Student: The target is a YbaK/aminoacyl-tRNA synthetase-associated domain-containing protein from Echinimonadaceae, and the binder is a nanobody, numbered sequentially along its chain.

Target: MTPIGSQIIALLAQHQIKYQQQSHSAASTCEQSAEQRQLPMALGGKSLLFRSRYTANSFHQGDFAMIVVPADQQVDSQKVRRFLGCQKLRFASSAELMAIAGVEKGALPPFGSGLIDVPMYLDEALKSNQTIAFNCGVTTESIIMAMSDYLSLVPAVWGQFCRDE

Starting design: QVQLVEYGGGSVQAGGYLRLSCVASGSISSIIVMGWYRQAPGKERELVASIHGDGYTSYADSVKGRFTISRDNAKNTVYLQMNSLKPEDTAVYYCAAKVNDPDYTTYWGQGTQVTVSS

Here is the predicted structure of the unmutated complex.
């Protein structure tokens, strides 16, 4: 269990939140995670760490932001750039992800300020889900919990980040 | 529509302190992030500090350790505590808020002057 994974479990226990923890074979993709969890891929929370260069009115001094979308959806980089107010956007490298969050690719959980020191934004499509599932700091461990409980722990800042059909 | 009103500007000697406040009204539930910008004569406007809806805060390198941004949700007010002020901090300070509308509109206050003398 990674340090961030342990911190999340401790946070859930501290707030007496009911959750399901599954240990499984490594699942680094959304398809692999859905198969291992035996849940629809849409219920997955896909956490993406971006690095960007901001414009003067972007409200961001740091380079990184976390965007969380339903796992069955693809991110629209233009929507993310417009939301963040930046000119250039790329995914964080594996080295940057490890330095910032202490996790490998595919293991980034949807938790930001207070645990992972970056701003975090949630896609509005998540609102319709009653459940959120995510890899909890490693690709071999999933957490499944009520969306309402998740939102009680993280202050949601909503945006539209997914491609239209 | 969001309206922002700044308070707390003024003149102070170097080494002094000031506390700015920004009271938000209107459609405040749509605010994603609030922050303070400043503009000195002949210079570009720059972000000083921001506080995001998820609680994340950020600071310009030039003010880290001296300035603190904070929020009082009950009063819809964002504060900038400015300690150890330097003449280089002299500027008009603007409160700004970005909202979650289709254009991600930024609203600005009228600005408040901060003057730091030697």
């Amino acid at each position: 269990m990674t340090p961030i994974g342990s911190q999340i479990i401790a946070l859930l226990a501290q707030h007496q939140i009911k959750y399901q923890q599954q240990s499984h074979s490594a699942a680094s993709t959304c398809e692999q995670s859905a198969e291992q969890r035996q849940l629809p891929m849409a219920l997955g929370g896909k956490s993406l760490l971006f690095r960007s260069r901001y414009t003067a009115n972007s409200f961001h001094q740091g380079d990184f932001a976390m965007i969380v979308v339903p796992a069955d959806q693809q991110v629209d980089s233009q929507k993310v750039r417009r939301f963040l107010g930046c000119q250039k956007l790329r995914f964080a490298s594996s080295a940057e992800l490890m330095a910032i969050a202490g996790v490998e690719k595919g293991a980034l959980p949807p938790f930001g300020s207070g645990l992972i020191d970056v701003p975090m934004y949630l896609d509005e499509a998540l609102k319709s889900n009653q459940t959120i599932a995510f890899n909890c700091g490693v690709t071999t461990e999933s957490i499944i919990m009520a969306m309402s409980d998740y939102l009680s722990l993280v202050p949601a800042v909503w945006g539209q980040f997914c491609r239209d059909e | 529509q969001v309206q922002l009103v700044e308070y707390g500007g003024g003149s102070v000697q170097a080494g002094g302190y000031l506390r700015l406040s920004c009271v938000a009204s209107g459609s405040i539930s749509s605010i994603i992030v609030m922050g303070w910008y400043r503009q000195a004569p002949g210079k570009e406007r720059e972000l000083v500090a921001s506080i995001h809806g998820d609680g994340y805060t950020s600071y310009a390198d030039s003010v880290k350790g001296r300035f603190t941004i904070s929020r009082d949700n009950a009063k819809n007010t964002v504060y900038l505590q400015m300690n150890s002020l330097k003449p280089e901090d002299t500027a008009v300070y603007y409160c700004a808020a970005k909202v979650n509308d289709p254009d991600y509109t930024t609203y600005w206050g009228q600005g408040t002057q901060v003057t730091v003398s030697s």

How does it sit?

Tutor: Every structure and outcome here is computed, with no lab measurement behind it. The binder's V33, Y37, L47, S50, A96, K98 and T106 surround the target's loop residue F59. CDR2 meets the target's D117 to Y121, while CDR3 reaches its helical R82 and F83 and the backbone of W158. This design is our first template, the best so far, against which swaps are judged.

Student: Does the first trial, G35L, Y59I and N100D, weaken predicted binding?

Tutor: Yes, sharply, and no reliable pose emerges. The binder's G35 and Y59 only graze target F59 and Q61, while N100 hydrogen-bonds to target W158's backbone. Leucine may crowd the site, and aspartate lacks asparagine's donor group, but the effects can't be separated.

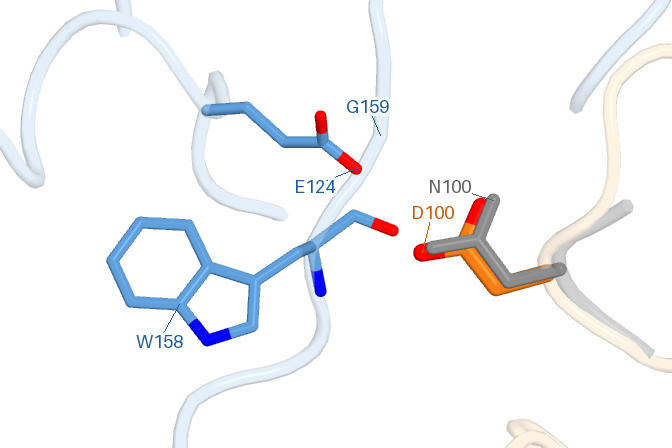
N100D overlaid on the template's pose near target E124, W158 and G159, with the old side chain gray, the new one orange and target residues blue. Here and below, any dashes link polar atoms that lie close in one sampled model; the text goes by what most predictions agree on, which may be fewer bonds.

Student: How does S58R stack up against the template?

Tutor: Ahead of it in predicted binding. In CDR2, serine rests against target Q61. The longer arginine hydrogen-bonds to that residue's backbone and also reaches G62, which plausibly outweighs the binder's lost L47 hydrogen bond and T106 contact. S58R joins the template.

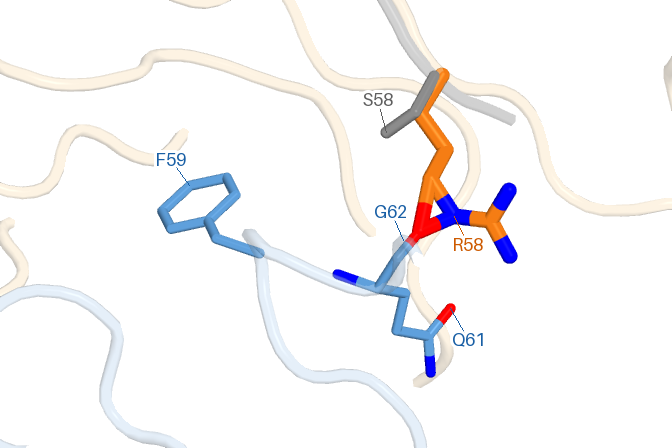
S58R beside target F59, Q61 and G62.

Student: What are Y56W, A97V and D103E likely to do to binding?

Tutor: Likely enhance it. Tryptophan keeps tyrosine's contacts with target D117, V118 and P119, extends to D63 and S113, and hydrogen-bonds to D117. The binder's R58 now forms a salt bridge with target D63, and its I32 reaches V157. Both CDR3 swaps stay peripheral, so the larger ring is a plausible cause, though it isn't isolated. All three carry forward.

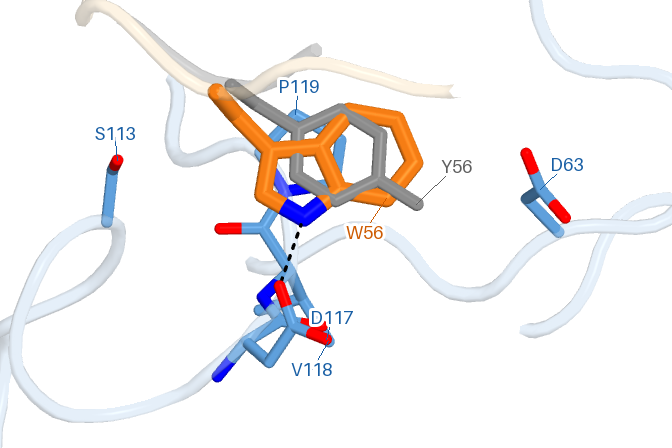
Y56W with target D63, S113, D117, V118 and P119.

Student: Suppose Y104K were present. Would this become a poorer binder?

Tutor: Yes, a much poorer one is predicted, with no dependable pose. This CDR3 tyrosine lies against target R82 and F83. Lysine removes the ring and may put a positive charge beside the arginine.

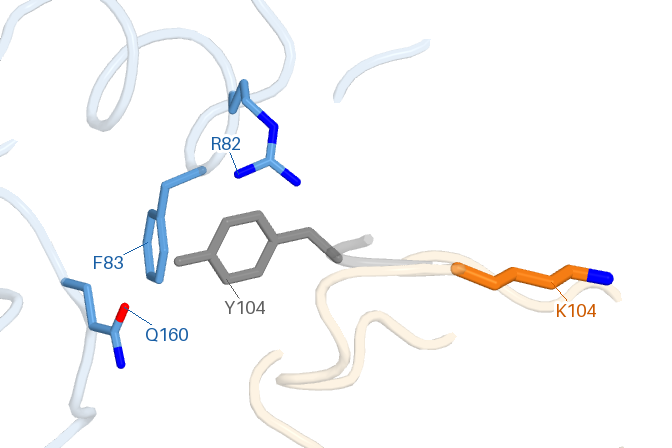
Y104K overlaid on the template's pose near target R82, F83 and Q160.

Student: Do S50I, H52Y and Y104W weaken binding?

Tutor: Yes, greatly, in the prediction, which finds no convincing placement. In the template, S50 touches target F59, H52 meets P119 and hydrogen-bonds to Y121, and Y104 covers R82 and F83. Every replacement is bulkier, so crowding is possible, but no single swap can be blamed.

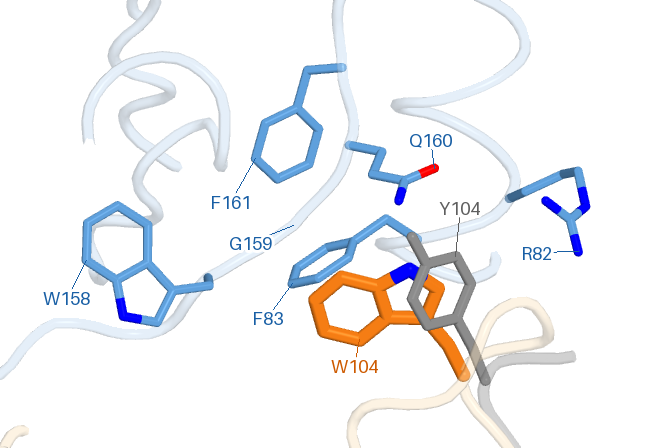
Y104W overlaid on the template's pose near target R82, F83 and W158 to F161.

Student: How does R58S compare with the template?

Tutor: Far behind it in modelled binding. Serine hydrogen-bonds to target Q61's backbone, and the binder's L47 regains its hydrogen bond, but the salt bridge to D63 disappears, as does S50's contact with F59. That suggests arginine's reach and charge are valuable here.

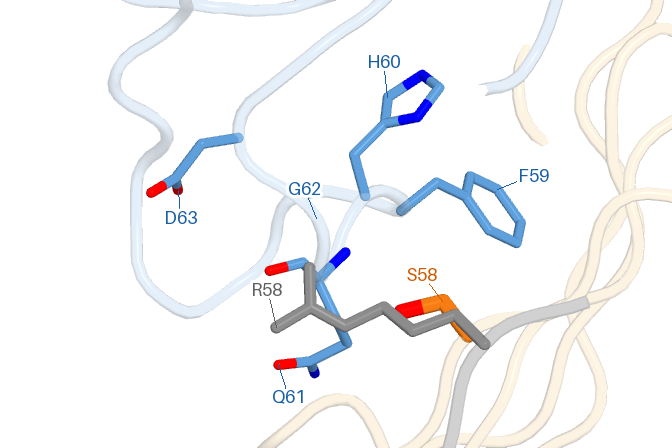
R58S beside the target's F59 to D63.

Student: What's E103I likely to do to binding?

Tutor: Likely diminish it a great deal, leaving the pose uncertain. This CDR3 glutamate only brushes target R82, so direct contacts don't explain the drop. An acidic residue may simply suit that positive neighborhood better than a hydrophobic one.

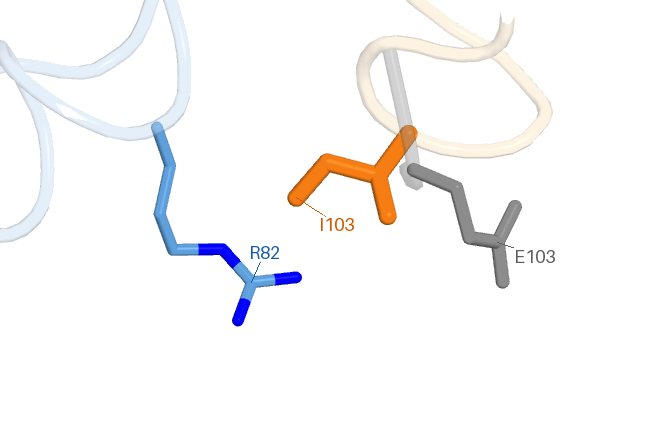
E103I near target R82.

Student: Suppose D54E, W56D and T106M were present. Would binding suffer?

Tutor: Yes, heavily, by prediction, and the pose shifts. Position 54 loses target P119 and its hydrogen bond to M120's backbone. Position 56 leaves the patch around D117 for P155 and V157, and the binder's H52 loses Y121. M106 gains contact with target F59 and R58 with Y121, apparently too little compensation. Aspartate may be unwelcome beside the target's D63 and D117, though these swaps act together.

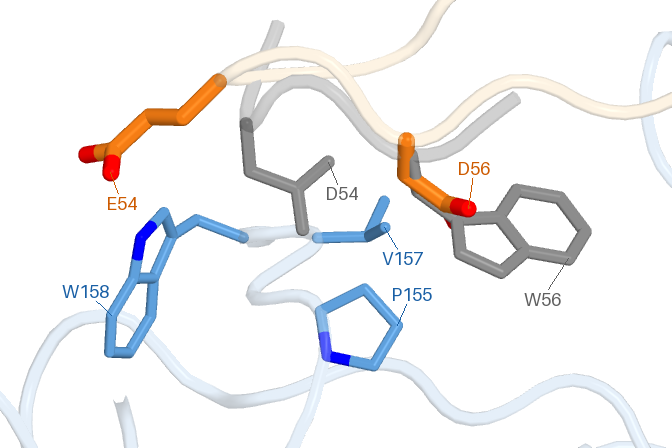
W56D and D54E near target P155, V157 and W158, with the old binder laid onto the new pose.

Student: Does Y104F weaken binding?

Tutor: Yes, the predicted loss is large. Phenylalanine still lies against target R82 and F83, and only the binder's I32 contact with V157 goes. The hydroxyl seems to matter, but the contacts don't show why.

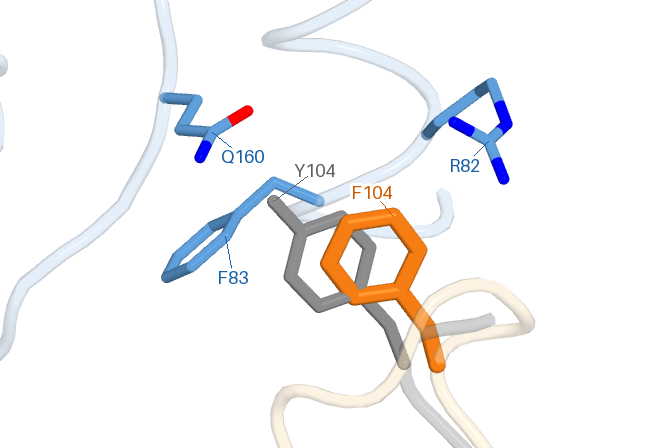
Y104F with target R82, F83 and Q160.

Student: Where does D54N stand against the template?

Tutor: Far behind in computed binding. Asparagine keeps the hydrogen bond to target M120's backbone but trades P119 for P155 and V157. The binder's H52 also loses P119, and W56 loses its packing and backbone hydrogen bond with D117. Aspartate may help hold CDR2 in place.

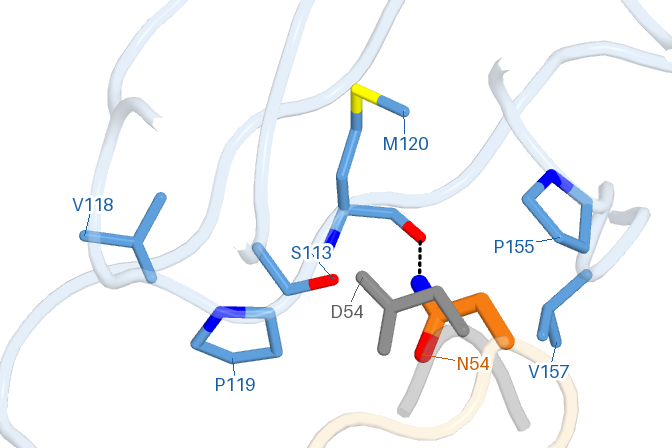
D54N among target S113, V118 to M120, P155 and V157.

Student: What are V33Y, W56Y and K98W likely to do?

Tutor: Likely cut binding severely, with no trustworthy pose. The binder's V33 and K98 flank target F59, and K98 hydrogen-bonds to F83's backbone, so large rings may not fit. W56Y gives up tryptophan's breadth, but tyrosine docks there in earlier designs, so it probably isn't the whole cause.

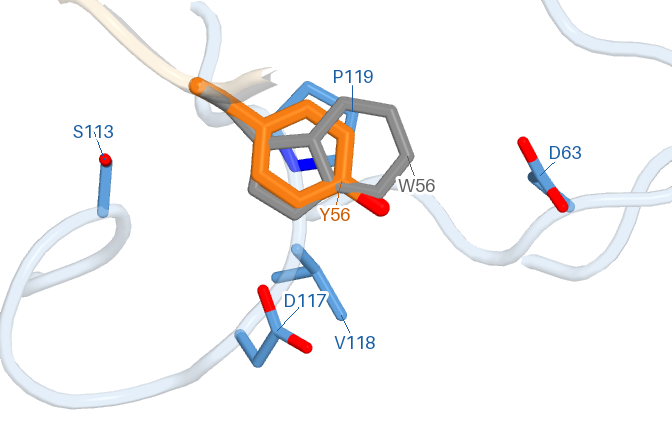
W56Y overlaid on the template's pose near target D63, S113 and D117 to P119.

Student: Suppose G53T were present. Would the nanobody bind more poorly?

Tutor: Yes, far more poorly, the prediction says. Glycine skims target P155 and V157, and threonine skims A156 and V157, which explains little. Perhaps CDR2 needs glycine's backbone flexibility.

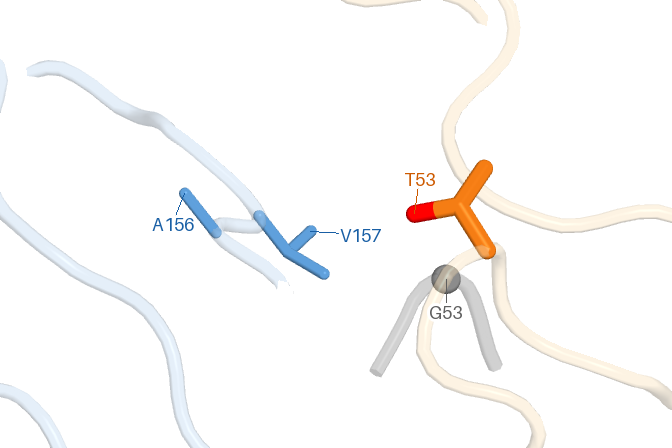
G53T near target A156 and V157.

Student: Do H52F, K98Y and P102L weaken binding?

Tutor: Yes, a steep fall is predicted, and no clear pose remains. Phenylalanine can't make H52's hydrogen bond to target Y121, and tyrosine replaces the flexible lysine that reaches F83's backbone. The binder's P102 hydrogen-bonds through its backbone to target R82, and leucine could reshape that part of CDR3. Any of these might contribute.

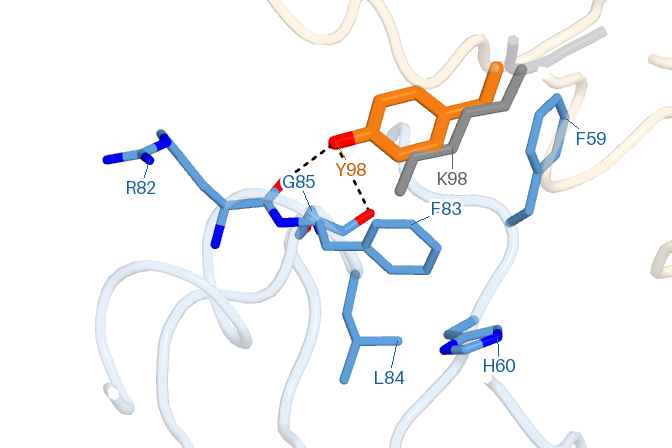
K98Y among target F59, H60 and R82 to G85.

Student: How does N100V stack up against the template?

Tutor: Far behind it in expected binding. Valine's side chain can't hydrogen-bond to target W158's backbone and hardly meets that residue. The binder's E103 gains a salt bridge with target R82, but P102 loses its hydrogen bond there. Asparagine seems to anchor CDR3.

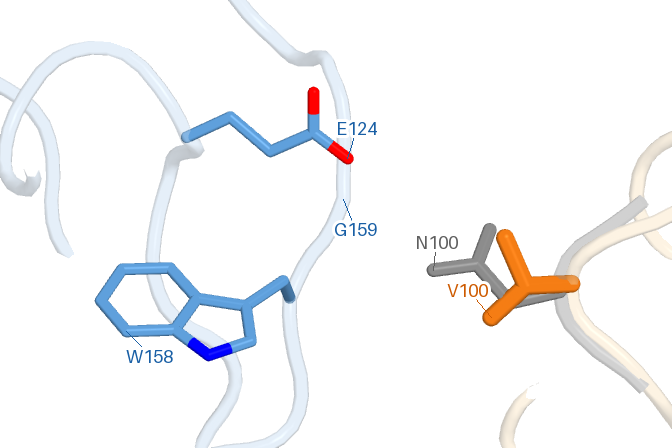
N100V near target E124, W158 and G159.

Student: What are S50K, G55Y and Y104M likely to do to binding?

Tutor: Likely reduce it greatly, with no credible pose. Lysine brings length and charge next to target F59, tyrosine replaces a CDR2 glycine that skirts target S113, and methionine removes the ring from against R82 and F83. Their separate effects are unknown.

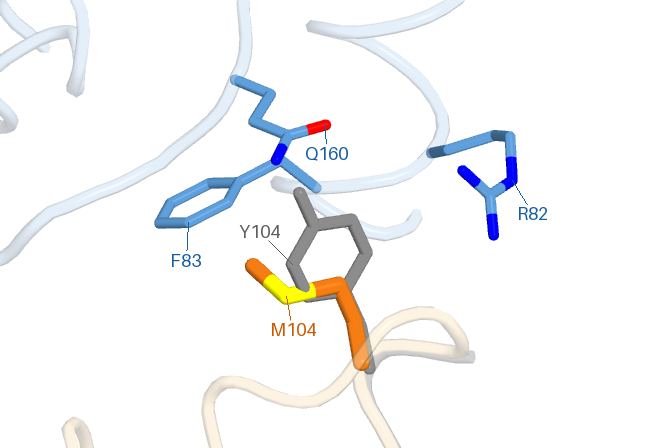
Y104M overlaid on the template's pose near target R82, F83 and Q160.

Student: Which design comes out best?

Tutor: The one carrying Y56W, S58R, A97V and D103E. It is predicted to bind far better than the start, with moderate confidence in its interface.

Final design: QVQLVEYGGGSVQAGGYLRLSCVASGSISSIIVMGWYRQAPGKERELVASIHGDGWTRYADSVKGRFTISRDNAKNTVYLQMNSLKPEDTAVYYCAVKVNDPEYTTYWGQGTQVTVSS

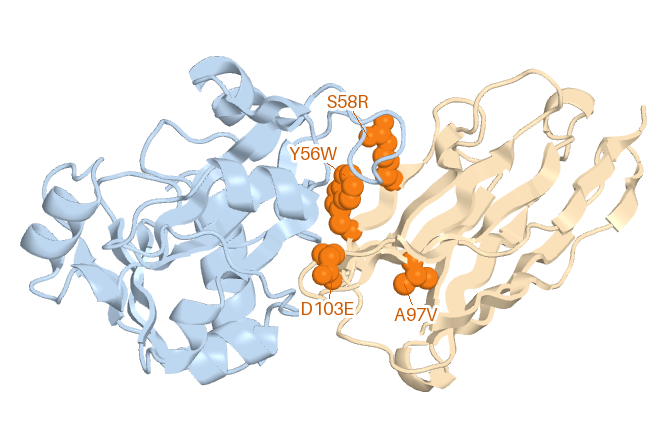
The final complex, with the target pale blue, the binder pale orange and side chains that differ from the start as orange spheres.

Student: So what does this target want from a binder?

Tutor: The predictions favor a cradle for target F59, formed by the binder's V33, Y37, L47, S50, A96 and K98. In CDR2, they favor arginine at 58 opposite target D63, and a broad, hydrogen-bonding tryptophan at 56 over D117 to P119, though its support comes from combined swaps. Glycine suits 53, aspartate at 54 meets target M120, and histidine at 52 meets Y121. In CDR3, they favor asparagine at 100 for the target's W158 backbone, an acidic residue at 103 near R82, and tyrosine at 104 against R82 and F83.

They disfavor hydrophobic replacements at 100 and 103, and even the conservative D54N and Y104F. Extra bulk around target F59 also looks risky, although that evidence comes only from grouped swaps.